The starting design is a 94-residue helical minibinder against a DUF3606 domain-containing protein from Hyphomicrobiales. All structures and binding effects described here are computed predictions, not laboratory measurements.

Target sequence: MNLDRPTDDAEDQPYEPAFFASKYGLPPRLAKTMIEANGGGRRACDAAAATYLRYVALRRRRGG

Starting design: SEEEYRDENGAILAWVLQQAKEMPEAGAPAGPVPLPTREQIHSFARLLLAATSNPELRRLTREMVEAVDKVDSAEDRERILEEYMEKLERVAAQ

Backbone model:
């Protein structure tokens, strides 16, 4: 209802999990989970990674 | 395997949150972290919804998205993200 998939009209090829993990410095299992959750489009995966890293930054400031 | 993380189908979400605690410092962005966009939070919420079938965790995630959709500033979106992630962490830790 309120969480439609991002529109990926561009020729958006799926990430290879290892490449995505390396690009953002993510643990490999997390990178795979992000790809599975977002349907493989790079725009959505980049967006999820950026938000996750923002959350990590917020959490680190709070917890030390 | 997956039973090690299960709290009635929420184990993947608990694992995702645990990874945030263990994120290597080298993986953190070097400069100021950009404030989140609506699209970014929506894509992150899809990860969270994929990571759990626990009704309370899913409800909180949807509430976060709804709250983000009602505000126009990136600062407000960041505040909402922070507030809801703390709630999710507390519920997932039960």
């Amino acid at each position: 209802m309120n969480l439609d998939r991002p529109t990926d009209d561009a020729e958006d090829q799926p990430y290879e999990p290892a490449f995505f993990a390396s690009k953002y410095g993510l643990p490999p299992r997390l990178a795979k989970t992000m790809i599975e959750a977002n349907g493989g489009g790079r725009r959505a995966c980049d967006a999820a990674a950026a938000t996750y890293l923002r959350y990590v930054a917020l959490r680190r400031r709070r917890g030390g | 395997s997956e039973e090690e993380y299960r709290d009635e189908n929420g184990a993947i979400l608990a694992w995702v949150l645990q990874q945030a605690k263990e994120m290597p410092e080298a993986g953190a962005p070097a400069g100021p972290v950009p404030l989140p966009t609506r699209e970014q939070i929506h894509s992150f919420a899809r990860l969270l919804l994929a990571a759990t079938s626990n009704p309370e965790l899913r409800r909180l995630t949807r509430e976060m998205v709804e709250a983000v959709d009602k505000v126009d500033s990136a600062e407000d979106r960041e505040r909402i993200l922070e507030e809801y992630m703390e709630k999710l962490e507390r519920v997932a830790a039960q």

The binder's first helix lies against target R29, L30 and the helical stretch from Y52 to R60. Its second helix covers a largely nonpolar surface that includes target M34, A37, A47 and T51. Its fourth helix meets target Y55 and L58 and forms salt bridges with target R54, R59 and R62. Mutations always refer to the binder, and each variant is compared with the working design, the best one so far.

## Variant 1: E78→D

With E78→D, the binder is predicted to hold the target more tightly. In the fourth helix, either acid pairs with target R54 and touches L58, so the contacts do not explain the gain, although the shorter aspartate may lose less freedom on binding. The mutation is carried forward.

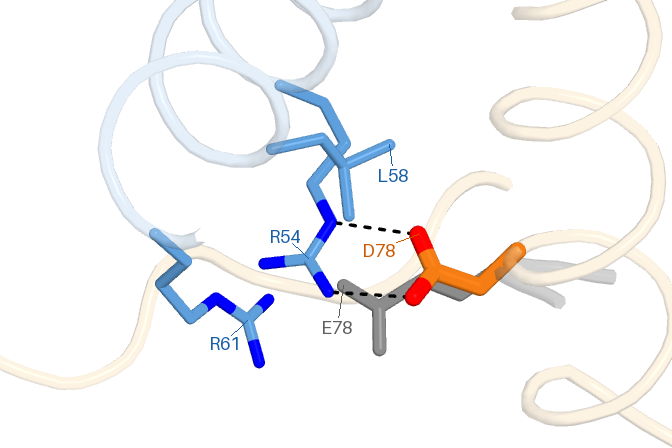
E78→D beside target R54, L58 and R61, with the old side chain gray, the new one orange and target residues blue. The close-ups each come from a single predicted structure, whose polar contacts are dashed; the description keeps to bonds found in a majority of the models.

## Variant 2: M85→I

Predicted binding after M85→I is far weaker. The fourth-helix methionine rests against target Y55, whereas the variant cannot be placed reliably on the target. A stiffer, β-branched side chain may fit poorly here, and M85 stays.

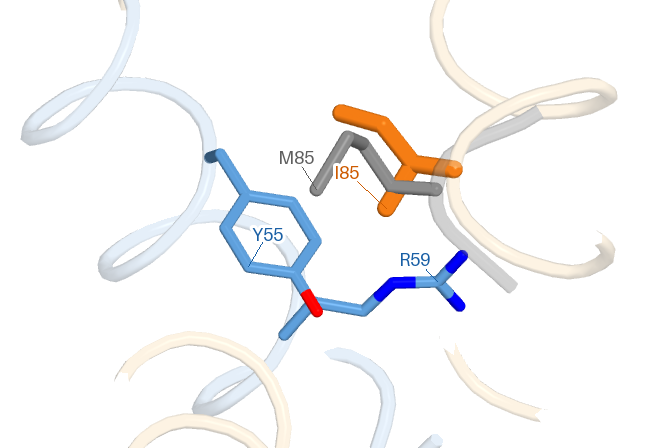
M85→I beside target Y55 and R59.

## Variant 3: L17→F/L47→Y

Essentially no effect on affinity is expected from L17→F/L47→Y. Binder position 17 still meets target Y55, while position 47 keeps target T33 and M34 and also reaches A37. Both sites appear to tolerate an aromatic ring, but neither mutation is kept.

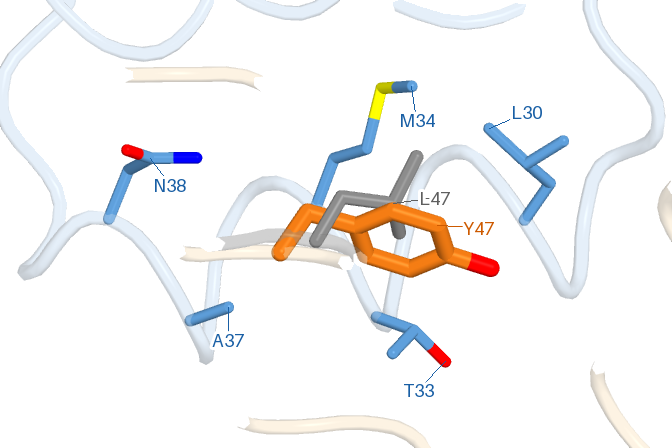
L47→Y among target L30, T33, M34, A37 and N38.

## Variant 4: P24→A/L81→Q

Following P24→A/L81→Q, computed affinity drops sharply relative to the working design. In the first helix, proline only grazes target R60, whereas alanine contacts V56, R59 and R60. In the fourth, glutamine trades leucine's packing against target T51, R54 and L58 for a hydrogen bond to R54. The lost nonpolar contact is a plausible cause, but this variant cannot separate the mutations, and the pair is set aside.

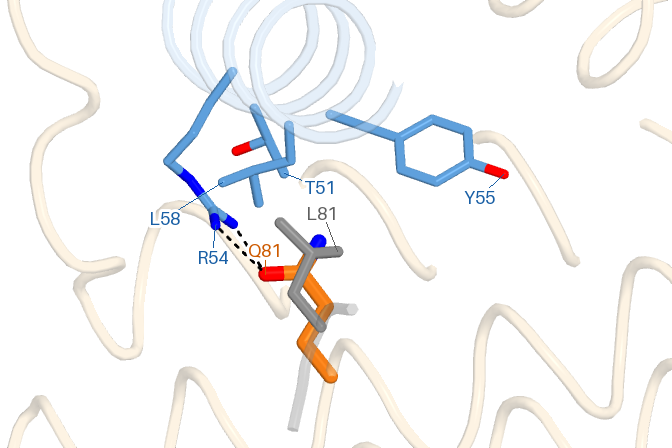
L81→Q beside target T51, R54, Y55 and L58.

## Variant 5: I12→Y/E25→Y

With I12→Y/E25→Y, both in the first helix, the binder is predicted to bind much more tightly. Binder I12 hardly reaches target T33, but Y12 lies against R29 and T33, hydrogen bonding to the backbone of the former and to the latter. Binder position 25 remains at the fringe of target R60. Elsewhere, binder R46 and V65 gain contacts with target D4 and M1, respectively. The contacts point to the ring and hydroxyl of Y12, though neither mutation is tested alone. Both are carried forward.

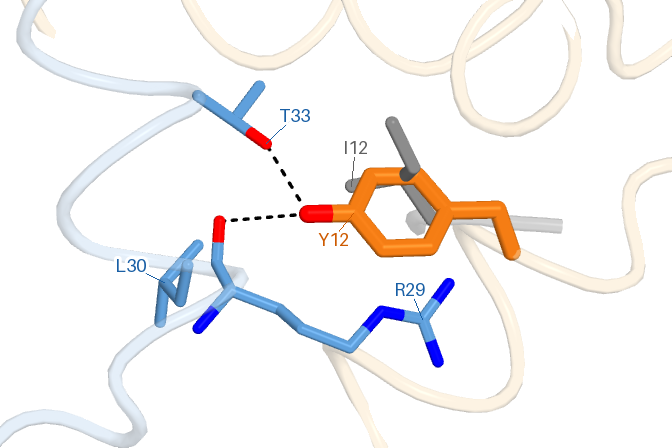
I12→Y beside target R29, L30 and T33.

## Variant 6: L17→I

Modelled binding after L17→I is about the same. Leucine contacts target Y55 and makes a backbone hydrogen bond with R59, while isoleucine merely brushes Y55. These first-helix contacts seem to matter little, and L17 stays.

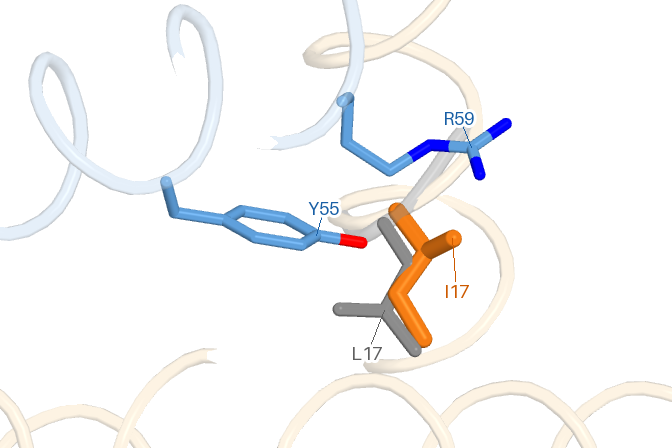
L17→I beside target Y55 and R59.

## Variant 7: P24→A

The predicted effect of P24→A on affinity is beneficial. Alanine settles against target R59 and R60, where proline only skimmed R60. In the following loop, binder G27 gains a backbone hydrogen bond with target R60, and binder P29 meets target V56. Removing a helical proline may let this segment seat better. The mutation is kept, and its result suggests that L81→Q caused the loss in variant 4.

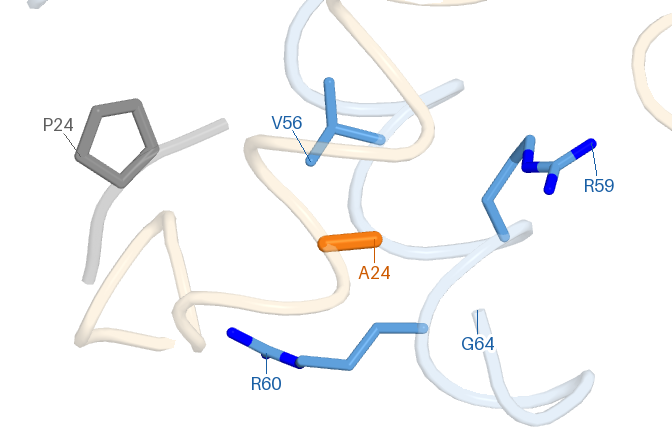
P24→A near target V56, R59 and R60, with the old binder laid onto the new pose.

## Variant 8: L47→E

Relative to the working design, computed affinity falls steeply following L47→E. This second-helix leucine sits against target L30, T33 and M34, and the variant yields no trustworthy bound arrangement. Burying a charge on this mostly nonpolar patch is probably costly. L47 is retained.

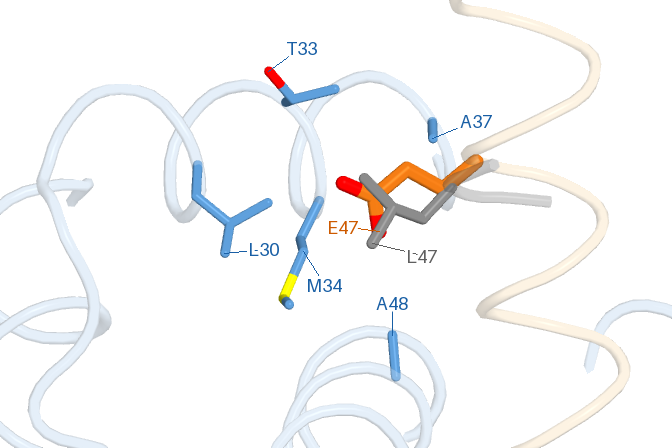
L47→E near target L30, T33 and M34, with the variant laid onto the earlier design's pose.

## Variant 9: A20→L

With A20→L, the binder is expected to hold the target far more loosely. Leucine keeps alanine's contacts with target Y52 and Y55 and adds V56. However, binder L17 leaves target Y55, and backbone hydrogen bonds from binder V16 to target Y52 and binder S43 to target N38 disappear. The added bulk likely disturbs the close fit of the first helix, so A20 stays.

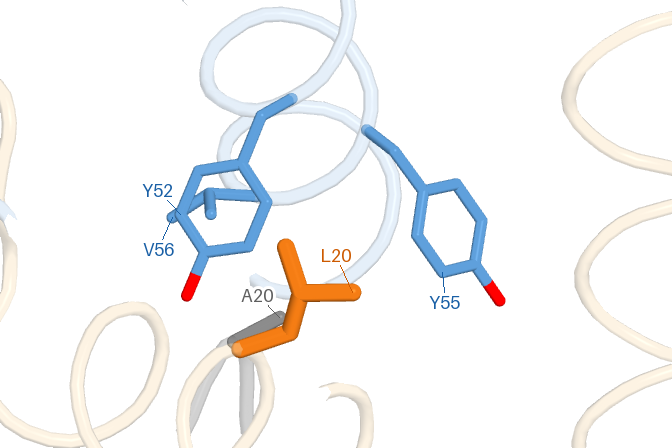
A20→L beside target Y52, Y55 and V56.

## Variant 10: Q40→N/L81→Q

Predicted binding after Q40→N/L81→Q is much weaker. In the second helix, asparagine preserves glutamine's contacts with target A47 and T51. Binder Q81 gives up packing against target T51, R54 and L58, making only a hydrogen bond to the T51 backbone. This again implicates L81→Q without isolating it, and neither mutation is kept.

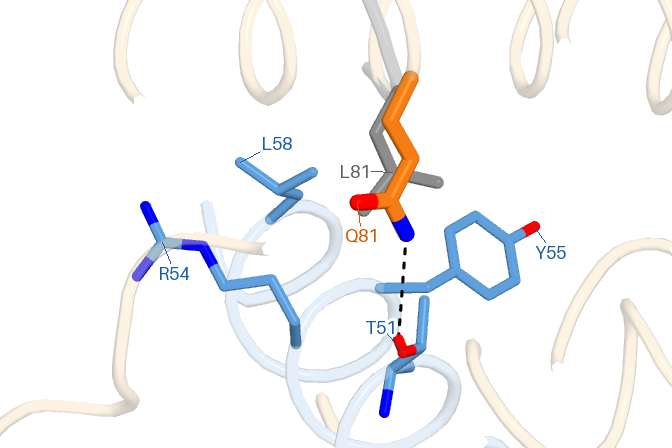
L81→Q among target T51, R54, Y55 and L58.

## Variant 11: D78→W

The computed effect of D78→W on affinity is strongly detrimental. Tryptophan touches target Y55 as well as L58 but forfeits the salt bridge to R54, and nearby binder L81 loses target T51. A compact acid appears to suit this site better than a large ring, and D78 remains.

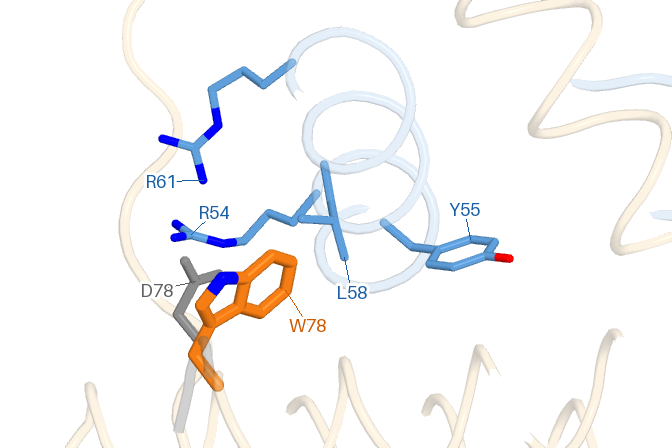
D78→W beside target R54, Y55, L58 and R61.

## Variant 12: M85→I

Following M85→I, now made in the current working design, predicted affinity decreases greatly. This time isoleucine is modelled against target Y55, like methionine, but binder E89 loses its packing with that ring and binder D78 leaves target L58. Branching may unsettle how the fourth helix lies. M85 is again retained.

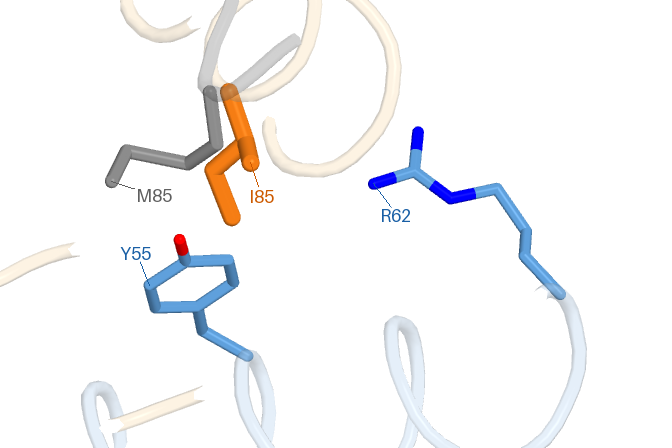
M85→I beside target Y55 and R62.

## Variant 13: K21→Y/P29→Y

With K21→Y/P29→Y, the binder is predicted to bind much like the working design. Binder Y21 keeps contact with target R59 while removing a positive charge next to it. In the loop, binder position 29 exchanges target V56 and R60 for contact with L53 and a hydrogen bond to the backbone of target Y24. The changes may be small or may cancel, and neither is adopted.

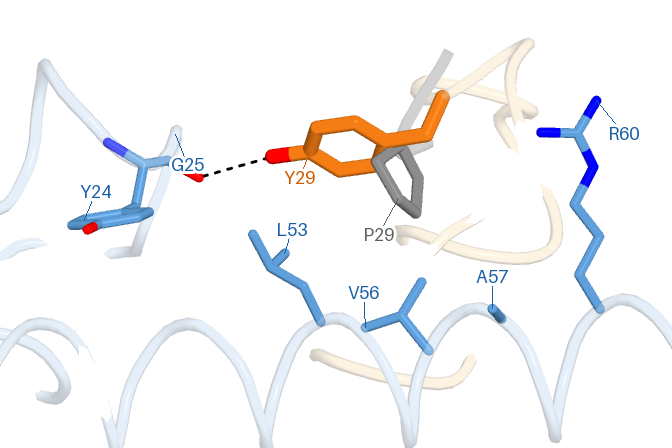
P29→Y near target Y24, L53, V56 and R60.

## Variant 14: A20→V/Q40→L

Computed binding after A20→V/Q40→L is far weaker, with no dependable placement on the target. Binder A20 normally sits against target Y52 and Y55, and binder Q40 against target A47 and T51. Crowding at position 20 would agree with variant 9, but Q40→L may also contribute. Both are discarded.

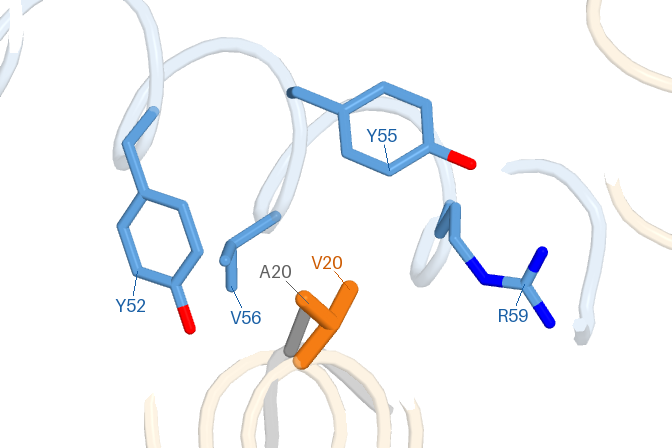
A20→V beside target Y52, Y55, V56 and R59.

## Variant 15: L47→N

The expected effect of L47→N on affinity is severely detrimental. Asparagine leaves target L30, T33 and M34 for N38, the binder shifts, and its Y12 loses the hydrogen bonds to target R29 and T33. Since a neutral amide fares poorly too, while tyrosine appears tolerated, the site probably needs a sizeable nonpolar surface. L47 stays.

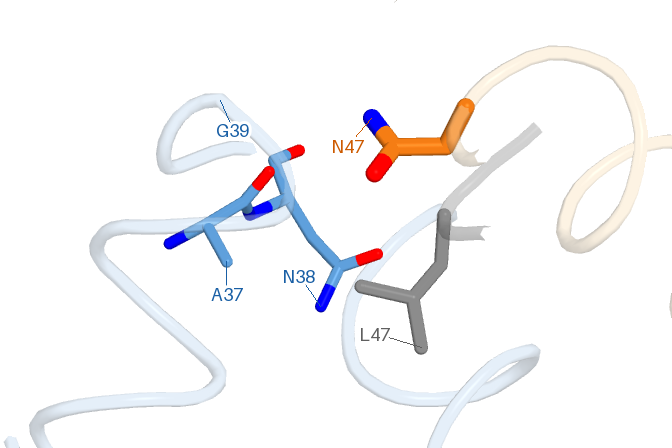
L47→N near target A37, N38 and G39, with the old binder laid onto the new pose.

## Variant 16: R38→Q

Following R38→Q, predicted affinity is roughly maintained. Neither side chain at this second-helix position makes lasting contact with the target, which likely explains the indifference. The mutation is not kept.

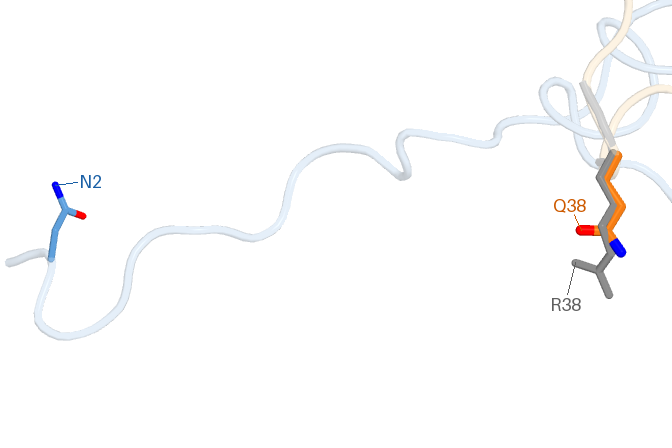
R38→Q with target N2.

## The final design

The best design overall is variant 7, which carries I12→Y/P24→A/E25→Y/E78→D. It has a confidently modelled interface and is predicted to bind far more tightly than the starting design.

Final design: SEEEYRDENGAYLAWVLQQAKEMAYAGAPAGPVPLPTREQIHSFARLLLAATSNPELRRLTREMVEAVDKVDSAEDRDRILEEYMEKLERVAAQ

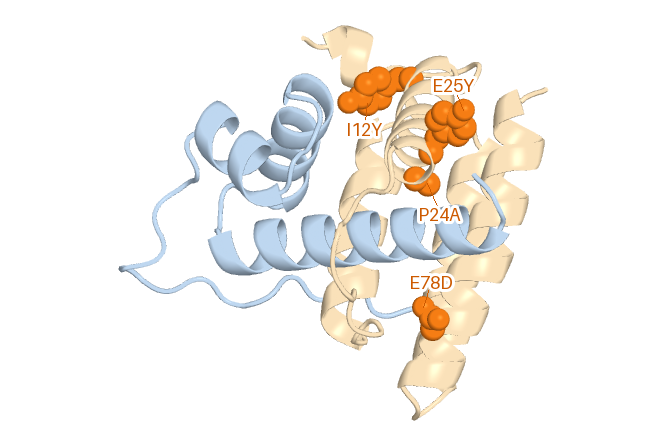
The final complex, with the target pale blue, the binder pale orange and side chains that differ from the start as orange spheres.

Against this target, the predictions favor a close nonpolar fit bordered by polar contacts. In the binder's first helix, they favor alanine at 20 against target Y52 and Y55, and alanine over proline at 24 beside target R59 and R60. Tyrosine at 12, reaching target R29 and T33, is favored at least together with tyrosine at 25. The second helix calls for leucine, or possibly an aromatic ring, at 47 over target L30, T33 and M34. In the fourth helix, the preferences are a short acid at 78 for target R54, flexible methionine at 85 against target Y55, and probably leucine at 81 against target T51 and L58.

Binder positions 17, 21, 29 and 38 appear tolerant of the changes tried. The predictions disfavor extra bulk at 20, an acid or small amide at 47, a large ring in place of the acid at 78, β-branching at 85 and, most likely, a polar side chain at 81.